The target is shikimate kinase from Bacteroidota, an enzyme that phosphorylates shikimate on the route to the aromatic amino acids. The site is made mostly of helices and loops, and it mixes hydrophobic side chains with charged ones of both signs.

Target sequence: MRIYVLGYMGSGKTTQGQKLAKKLGLDFYDLDALIEDAAGMKVAEIFAEKGEQHFRELEADVLRGTVLFPDAVIACGGGTPCYYNNMQWMNNRGATVWFHLPPEIIAGRIKKKKAKRPLIAHLPDEEILPFIREKLQERSYFYGKAQFHFDLSEMSVKEIAAGLCEAIPQLR

The starting design is a helical minibinder of 63 residues: MEEQLERLEEILEQGKFDLEALAIYRELVDEGMTLEDFSRRFSGPARDVIVHAADFLEEYEDN

The predicted pose of the binder on its target:
């Protein structure tokens, strides 16, 4: 059983995806790490040498290569669902899970690292939440197509794993 | 810092963001430069390139 985990940056999808894999007895893969292995370069270096279009093409190809991992949780990049019909492809080939947090919580986490984030470092603190809401709204069209939605502020990974086991017979 | 900014601008004016630009960008961000600082310092093609690069890299700087 393949489970694709989605979420905006700051949602904790990688950390919580690792915990989910452990509770389900599945392997764990980070799609960005798989992309870096395929390219022999870090994501930032792929962007710098080949550009964003090449990165998104490679991302789509590496994503489709995950059919070789039949029993895994795969954490996707925040942009992965938004390109090359990737969201529909994932929905046809495995379970899709949106790990979301209220925008207020995401904004609070991002504020703690504001100085290291050049996109938001210049924003007054009161403008960070509206910025996060706008970015999340743009992406929620794609994340909302996930088969399962879980609010990490209300549910533990143990509860999420139990819910998936109930809904997906193959996990039992 | 101004020497790094001049070199970065020279690269960005060519319409590209290469590995040298990436290294300089990271050093300047670590020293506290923001997108607004880059937008004030650079104009035209250089500004467009750095804004696009900053937007892309933001999602891959921490997981």
């Amino acid at each position: 059983m393949r489970i694709y985990v989605l979420g905006y940056m700051g949602s904790g999808k990688t950390t919580q995806g690792q915990k989910l894999a452990k509770k389900l007895g599945l392997d764990f893969y980070d799609l960005d790490a798989l992309i870096e292995d395929a390219a022999g370069m870090k994501v930032a270096e792929i962007f710098a040498e080949k550009g964003e279009q090449h990165f998104r093409e490679l991302e789509a190809d590496v994503l489709r290569g995950t059919v070789l991992f039949p029993d895994a949780v795969i954490a996707c990049g925040g942009g992965t669902p938004c390109y090359y019909n990737n969201m529909q492809w994932m929905n046809n080939r495995g379970a899709t899970v949106w790990f979301h947090l209220p925008p207020e919580i995401i904004a609070g986490r991002i504020k703690k690292k504001k100085a290291k984030r050049p996109l938001i470092a210049h924003l007054p603190d009161e403008e960070i939440l509206p910025f996060i809401r706008e970015k999340l709204q743009e992406r929620s069209y794609f994340y909302g197509k996930a088969q399962f939605h879980f609010d990490l502020s209300e549910m533990s990974v143990k509860e999420i794993a139990a819910g998936l086991c109930e809904a997906i017979p193959q996990l039992r | 810092m101004e020497e790094q900014l001049e070199r970065l601008e020279e690269i960005l004016e060519q319409g590209k963001f290469d590995l040298e630009a990436l290294a300089i960008y990271r050093e300047l961000v670590d020293e506290g430069m923001t997108l607004e600082d880059f937008s004030r310092r650079f104009s035209g093609p250089a500004r467009d390139v750095i804004v696009h690069a900053a937007d892309f890299l933001e999602e891959y700087e921490d997981n």

Every structure and binding outcome here comes from a computer prediction, and none is measured. Each mutant is made from the best design so far and compared with it, and all replacements are in the binder.

## Mutant 1: positions 56 and 60

What do Phe56Trp and Tyr60Val do in the binder's fourth helix?

Prediction: A large loss of predicted affinity. In the starting design, Phe56 rests against the target's Val43, Phe47, Glu52 and Phe55, while binder Tyr60 meets target Asp32, Val43 and Phe55. With one ring enlarged and the other removed, the binder cannot be placed reliably on the target. Either replacement could be responsible.

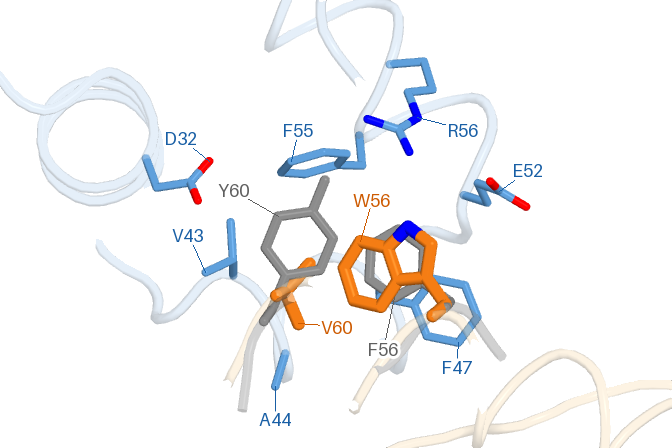
Phe56Trp and Tyr60Val, with old side chains in gray, new ones in orange and target residues, including Val43, Phe47 and Phe55, in blue. Here and below, any dashes link polar atoms that lie close in one sampled model; only those that persist from model to model count as bonds in the text.

## Mutant 2: positions 17 and 19

How does the binder fare with Phe17Met in a loop and Leu19Phe in its second helix?

Prediction: Predicted affinity falls sharply. Binder Phe17 originally touches the target's Phe47 and Ala48, and binder Leu19 lies along target Glu45 and Glu49. Both replacements are hydrophobic, yet no convincing complex emerges, which suggests that shape matters at one or both positions.

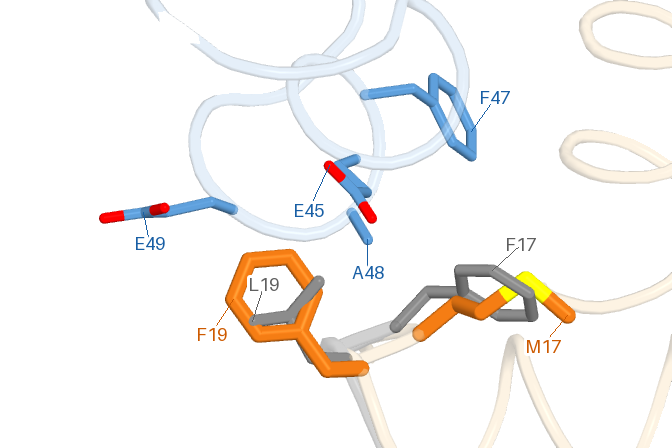
Leu19Phe and Phe17Met beside target Glu45, Phe47, Ala48 and Glu49.

## Mutant 3: positions 22 and 58

What follows from Leu22Val in the second helix and Glu58Met in the fourth?

Prediction: The pair is expected to reduce affinity greatly. Binder Leu22 covers target Ala44, Glu45 and Ala48, while binder Glu58 touches target Met9 and Leu119 and forms a salt bridge with Arg117. The mutant shortens one side chain and neutralizes the other. Its placement is too uncertain to show which change matters.

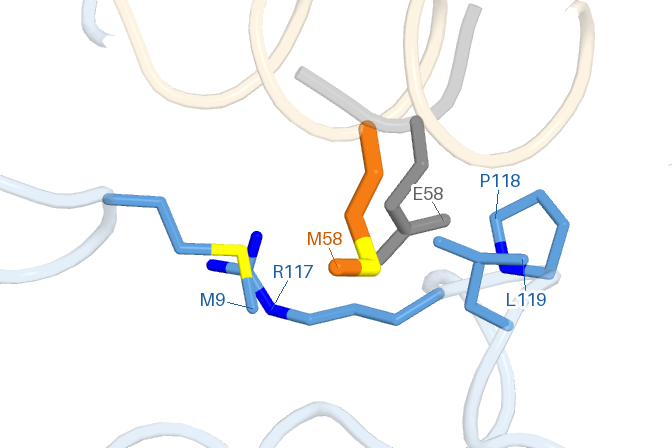
Glu58Met with target Met9, Arg117, Pro118 and Leu119.

## Mutant 4: position 63

What does Asn63Arg do at the binder's C-terminus?

Prediction: A large predicted gain, making this the best design so far. The asparagine only grazes target Asp32. Arginine lies against that residue and forms salt bridges with the target's Asp30 and Glu36, so its length and positive charge appear well matched to this acidic patch. Binder Glu61 also gains a salt bridge with target Arg117.

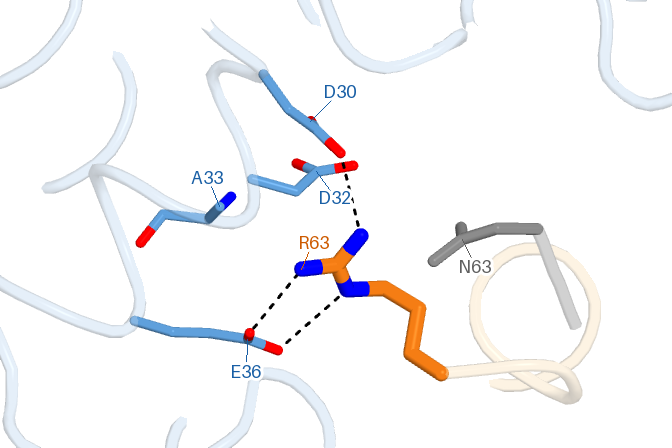
Asn63Arg near target Asp30, Asp32 and Glu36, with the old binder overlaid on the new pose.

## Mutant 5: positions 19 and 56

With Arg63 in place, what is the effect of Leu19Phe plus Phe56Trp?

Prediction: Predicted affinity drops steeply. Binder Leu19 normally sits on target Glu45 and Glu49, and binder Phe56 on the patch around target Phe47. Enlarging both leaves no dependable bound arrangement. Crowding is plausible, though the pair cannot tell us where.

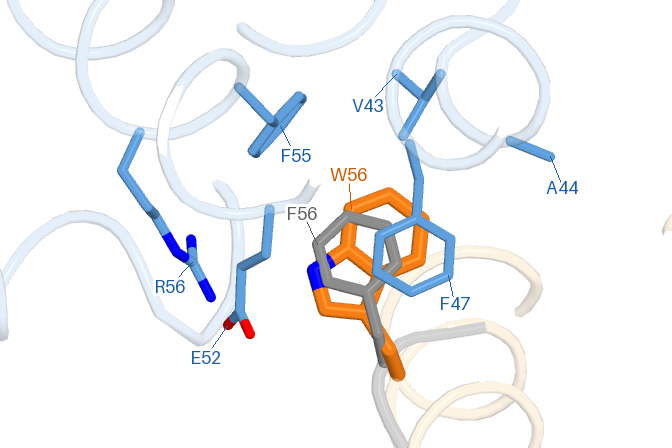
Phe56Trp among target Val43, Phe47, Glu52 and Phe55.

## Mutant 6: position 59

How does the fourth helix respond to Glu59Trp?

Prediction: The result is a large predicted loss. Binder Glu59 touches target Met9 and pairs with the positive charge of target Arg139. Tryptophan cannot make that salt bridge and needs much more room. Either could explain why this mutant has no well-defined position on the target.

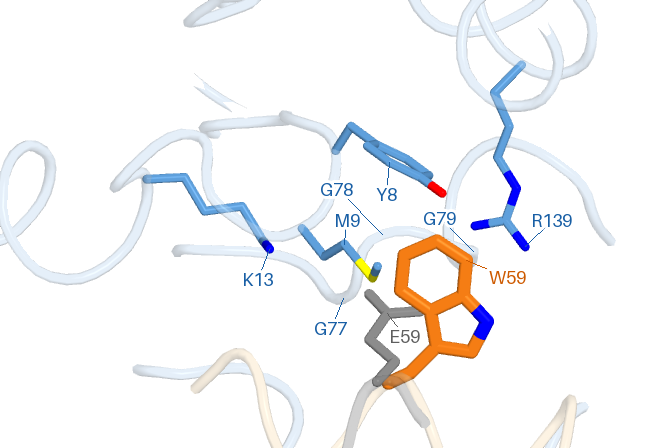
Glu59Trp with target residues including Tyr8, Met9, Gly78 and Arg139.

## Mutant 7: positions 25 and 36

What about Tyr25Leu in the second helix with Glu36His in the third?

Prediction: Predicted affinity falls. Binder Tyr25 only brushes target Pro118, and leucine makes no lasting contact. Binder Glu36 rests on target His122, whereas histidine just skims target Leu123 and Glu127.

The effects spread further. Binder Leu35 switches its backbone hydrogen bond from target Pro118 to Leu119, binder Arg26 gains a salt bridge with target Glu45, and binder Glu58 loses its bridge with target Arg117. No single cause stands out.

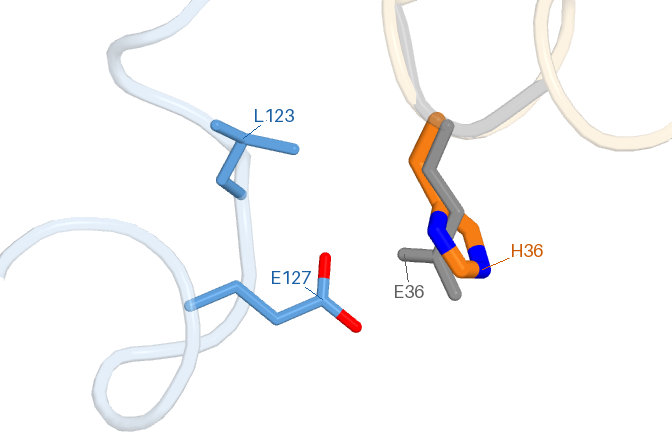
Glu36His near target Leu123 and Glu127, with the old binder overlaid on the new pose.

## Mutant 8: position 56

What does Phe56Trp do by itself?

Prediction: It is expected to reduce affinity severely. Phenylalanine fits among the target's Val43, Phe47, Glu52 and Phe55, but with tryptophan no reliable complex forms. The larger double ring probably does not fit this surface. That could also account for mutants 1 and 5, so they say little about their other replacements.

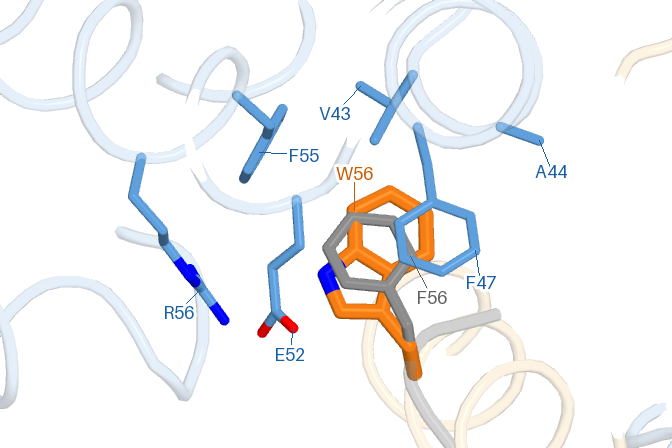
Phe56Trp beside target Val43, Ala44, Phe47, Glu52, Phe55 and Arg56.

## Mutant 9: positions 55 and 63

What happens with Asp55Ser in the fourth helix and Arg63Leu at the terminus?

Prediction: A large predicted loss. Binder Asp55 forms a salt bridge with target Lys135, while serine merely grazes target Leu119. Leucine at 63 gives up the bridges to target Asp30 and Glu36 and finds no steady contact instead. Lost charge pairing is the likely cause, in line with mutant 4, although each position's share is unknown.

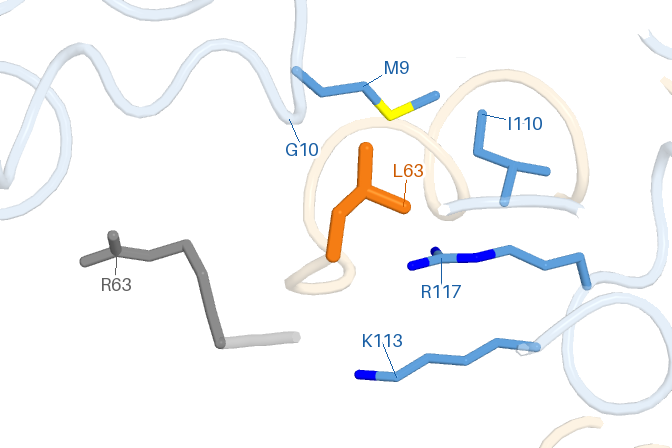
Arg63Leu with target Met9, Lys113 and Arg117, with the old binder overlaid on the new pose.

## Mutant 10: positions 58 and 59

How do the neighboring replacements Glu58Asp and Glu59Asp affect the design?

Prediction: Predicted affinity falls a long way. Each side chain keeps its charge but loses one carbon. Binder Asp59 still pairs with target Arg139. Binder Asp58, however, loses target Arg117 and only just reaches Met9, Pro118 and Leu119. The contacts point toward a poorer fit at 58, but neither replacement is tested alone.

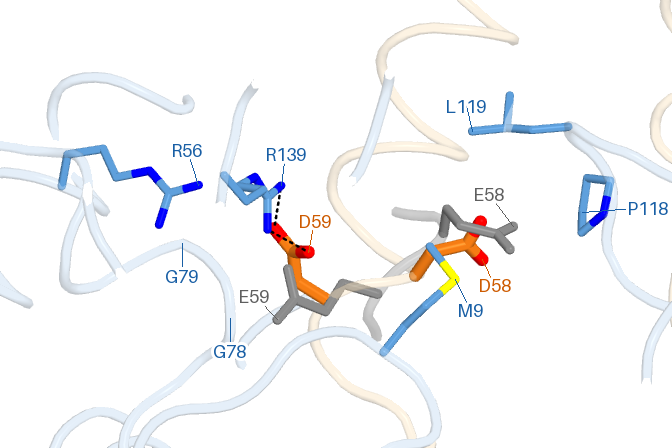
Glu58Asp and Glu59Asp with target Met9, Pro118, Leu119 and Arg139.

## Mutant 11: positions 36 and 54

What comes of Glu36Gln in the third helix and Ala54Met in the fourth?

Prediction: The pair is expected to enhance affinity, and both are carried forward. Binder Ala54 hardly reaches target Leu119, whereas the longer methionine lies against both Pro118 and Leu119. Binder Gln36 keeps the contact with target His122, which binder Leu35 now touches too.

Better hydrophobic coverage is a reasonable explanation, though the glutamine may contribute. The predicted gain comes despite losing the salt bridge between binder Glu61 and target Arg117.

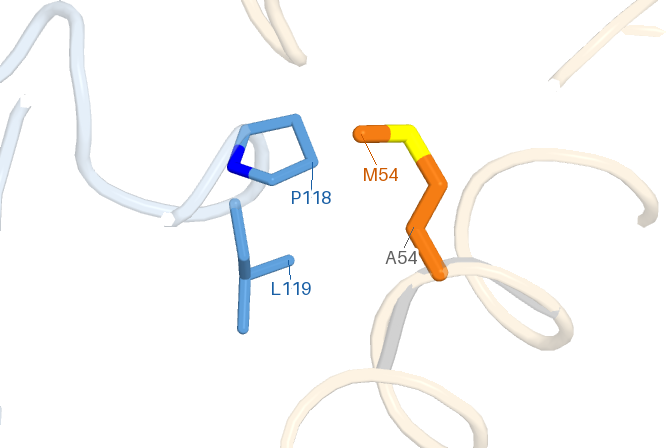
Ala54Met beside target Pro118 and Leu119.

## Mutant 12: positions 22 and 58

Where do Leu22Met and Glu58Gln take the design?

Prediction: To a large predicted loss. Methionine at 22 keeps target Ala44 and Ala48 but lets go of Glu45. Glutamine at 58 still touches target Met9, Arg117 and Leu119, with a backbone hydrogen bond to Arg117 in place of the salt bridge. These modest shifts do not clearly explain so large an effect.

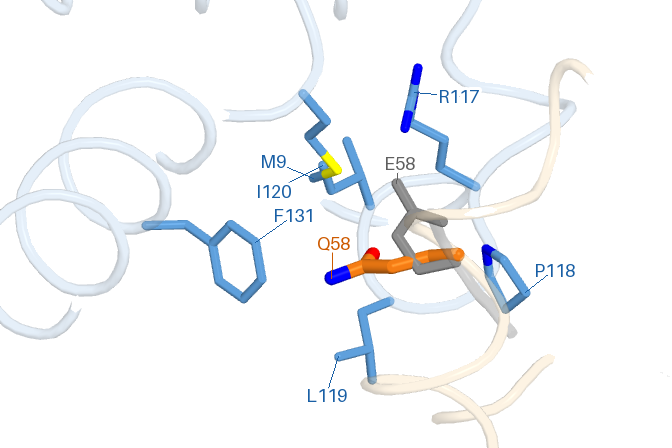
Glu58Gln with target Met9, Arg117, Leu119 and Ile120.

## Mutant 13: positions 52 and 58

What do His52Arg and Glu58Val do in the fourth helix?

Prediction: Predicted affinity rises, and both join the best design so far. Binder His52 touches target Phe47 and hydrogen-bonds to target Glu52, while arginine only brushes that glutamate. Valine at 58 trades the salt bridge with target Arg117 for a backbone hydrogen bond, keeps target Met9 and Leu119, and adds Ile120.

Elsewhere, binder Leu35 reaches target Phe131, binder Phe38 meets target Leu119, and binder Gln36 leaves target His122 to hydrogen-bond with Glu127. The salt bridge at 58 is evidently dispensable here. A compact hydrophobic side chain may suit these nonpolar neighbors, but its effect cannot be separated from that of His52Arg.

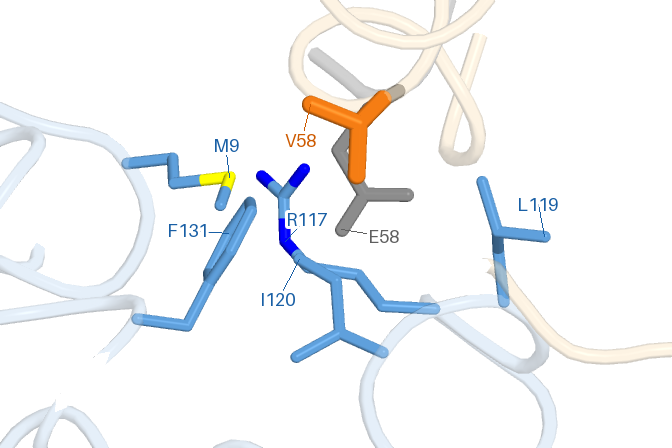
Glu58Val among target Met9, Arg117, Leu119, Ile120 and Phe131.

## Mutant 14: positions 27 and 30

What is the effect of Glu27Asp and Asp30Ser in the binder's second helix?

Prediction: A predicted gain, so both are kept. Neither position has a steady contact with the target before or after. Elsewhere, binder Leu35 picks up target Ile120 and binder Tyr60 settles against target Asp32. The effect may be indirect, as local contacts do not explain it.

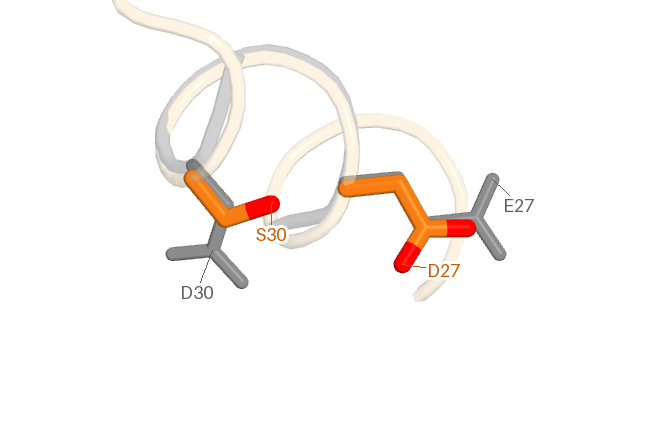
Glu27Asp and Asp30Ser, with no target residue near enough to be drawn.

## Mutant 15: positions 22 and 38

How does the design fare with Leu22Ile in the second helix and Phe38Trp in the third?

Prediction: Predicted affinity falls sharply. Isoleucine at 22 loses target Glu45, as methionine does, and the salt bridge from binder Arg26 to that residue goes too. Binder Phe38 rests on target Leu119, but tryptophan makes no stable target contact. Binder Leu35 also loses its packing and backbone hydrogen bond with Leu119. Two parts of the interface are disturbed, and either could matter.

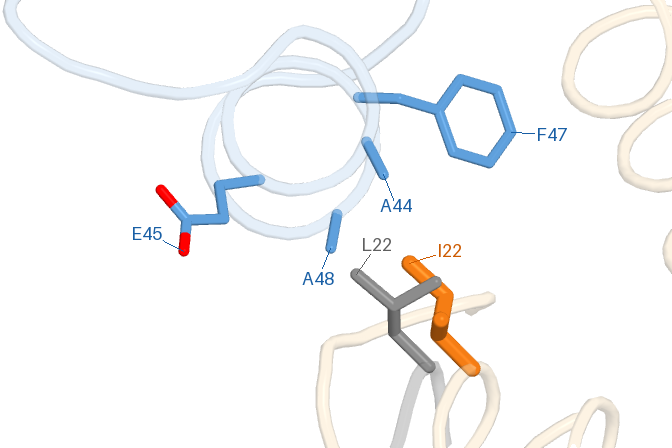
Leu22Ile beside target Ala44, Glu45, Phe47 and Ala48.

## Mutant 16: position 19

What does Leu19Asp do in the second helix?

Prediction: It is expected to reduce affinity greatly. Leucine lies across the target's Glu45, Ala48 and Glu49. Aspartate gives up that packing and puts a negative charge near Glu49, where repulsion is likely. Binder Leu22 and Arg26 also lose their hold on target Glu45.

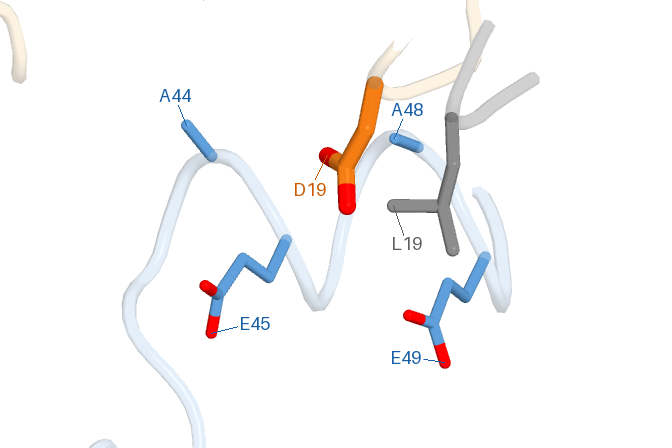
Leu19Asp with target Ala44, Glu45, Ala48 and Glu49.

## What this target wants

The best design overall is mutant 14, which carries Glu27Asp, Asp30Ser, Glu36Gln, His52Arg, Ala54Met, Glu58Val and Asn63Arg. It shows a large predicted gain over the start, and its interface is modelled with confidence.

Final sequence: MEEQLERLEEILEQGKFDLEALAIYRDLVSEGMTLQDFSRRFSGPARDVIVRAMDFLVEYEDR

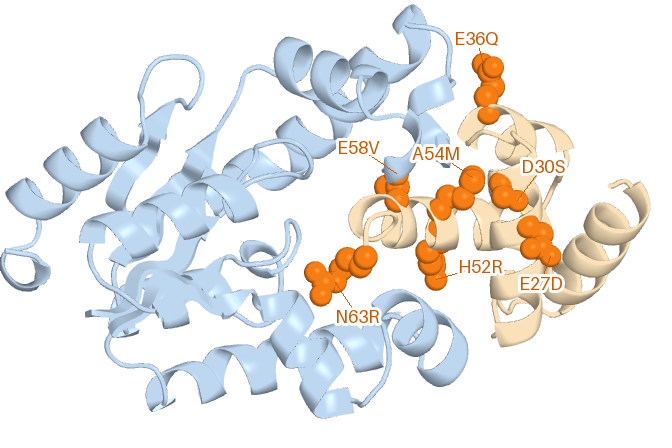
The whole final complex, with the target in pale blue, the binder in pale orange and side chains that differ from the start as orange spheres.

The predictions favor a binder that covers two hydrophobic areas. Around target Val43, Phe47 and Phe55, they favor phenylalanine at binder position 56, accompanied by Phe17, Leu57 and Tyr60. Around target Met9, Leu119 and Ile120, the best design uses Leu35, Phe38, Met54 and Val58, although the last two each arrive with a second replacement. Along the target helix from Ala44 to Glu49, leucine remains the preferred residue at binder positions 19 and 22, with the evidence for 22 coming only from double mutants.

They also favor matching the surrounding charges. The clearest case is arginine at binder position 63, facing target Asp30 and Glu36. Binder Asp55 and Glu59 likewise face target Lys135 and Arg139.

The predictions argue against tryptophan at binder position 56 or 59, aspartate at 19, shortening both glutamates at 58 and 59 to aspartate, and removing the charges at 55 and 63 together. Overall, they favor hydrophobic side chains sized to the surface they cover, bordered by charged ones long enough to reach their partners.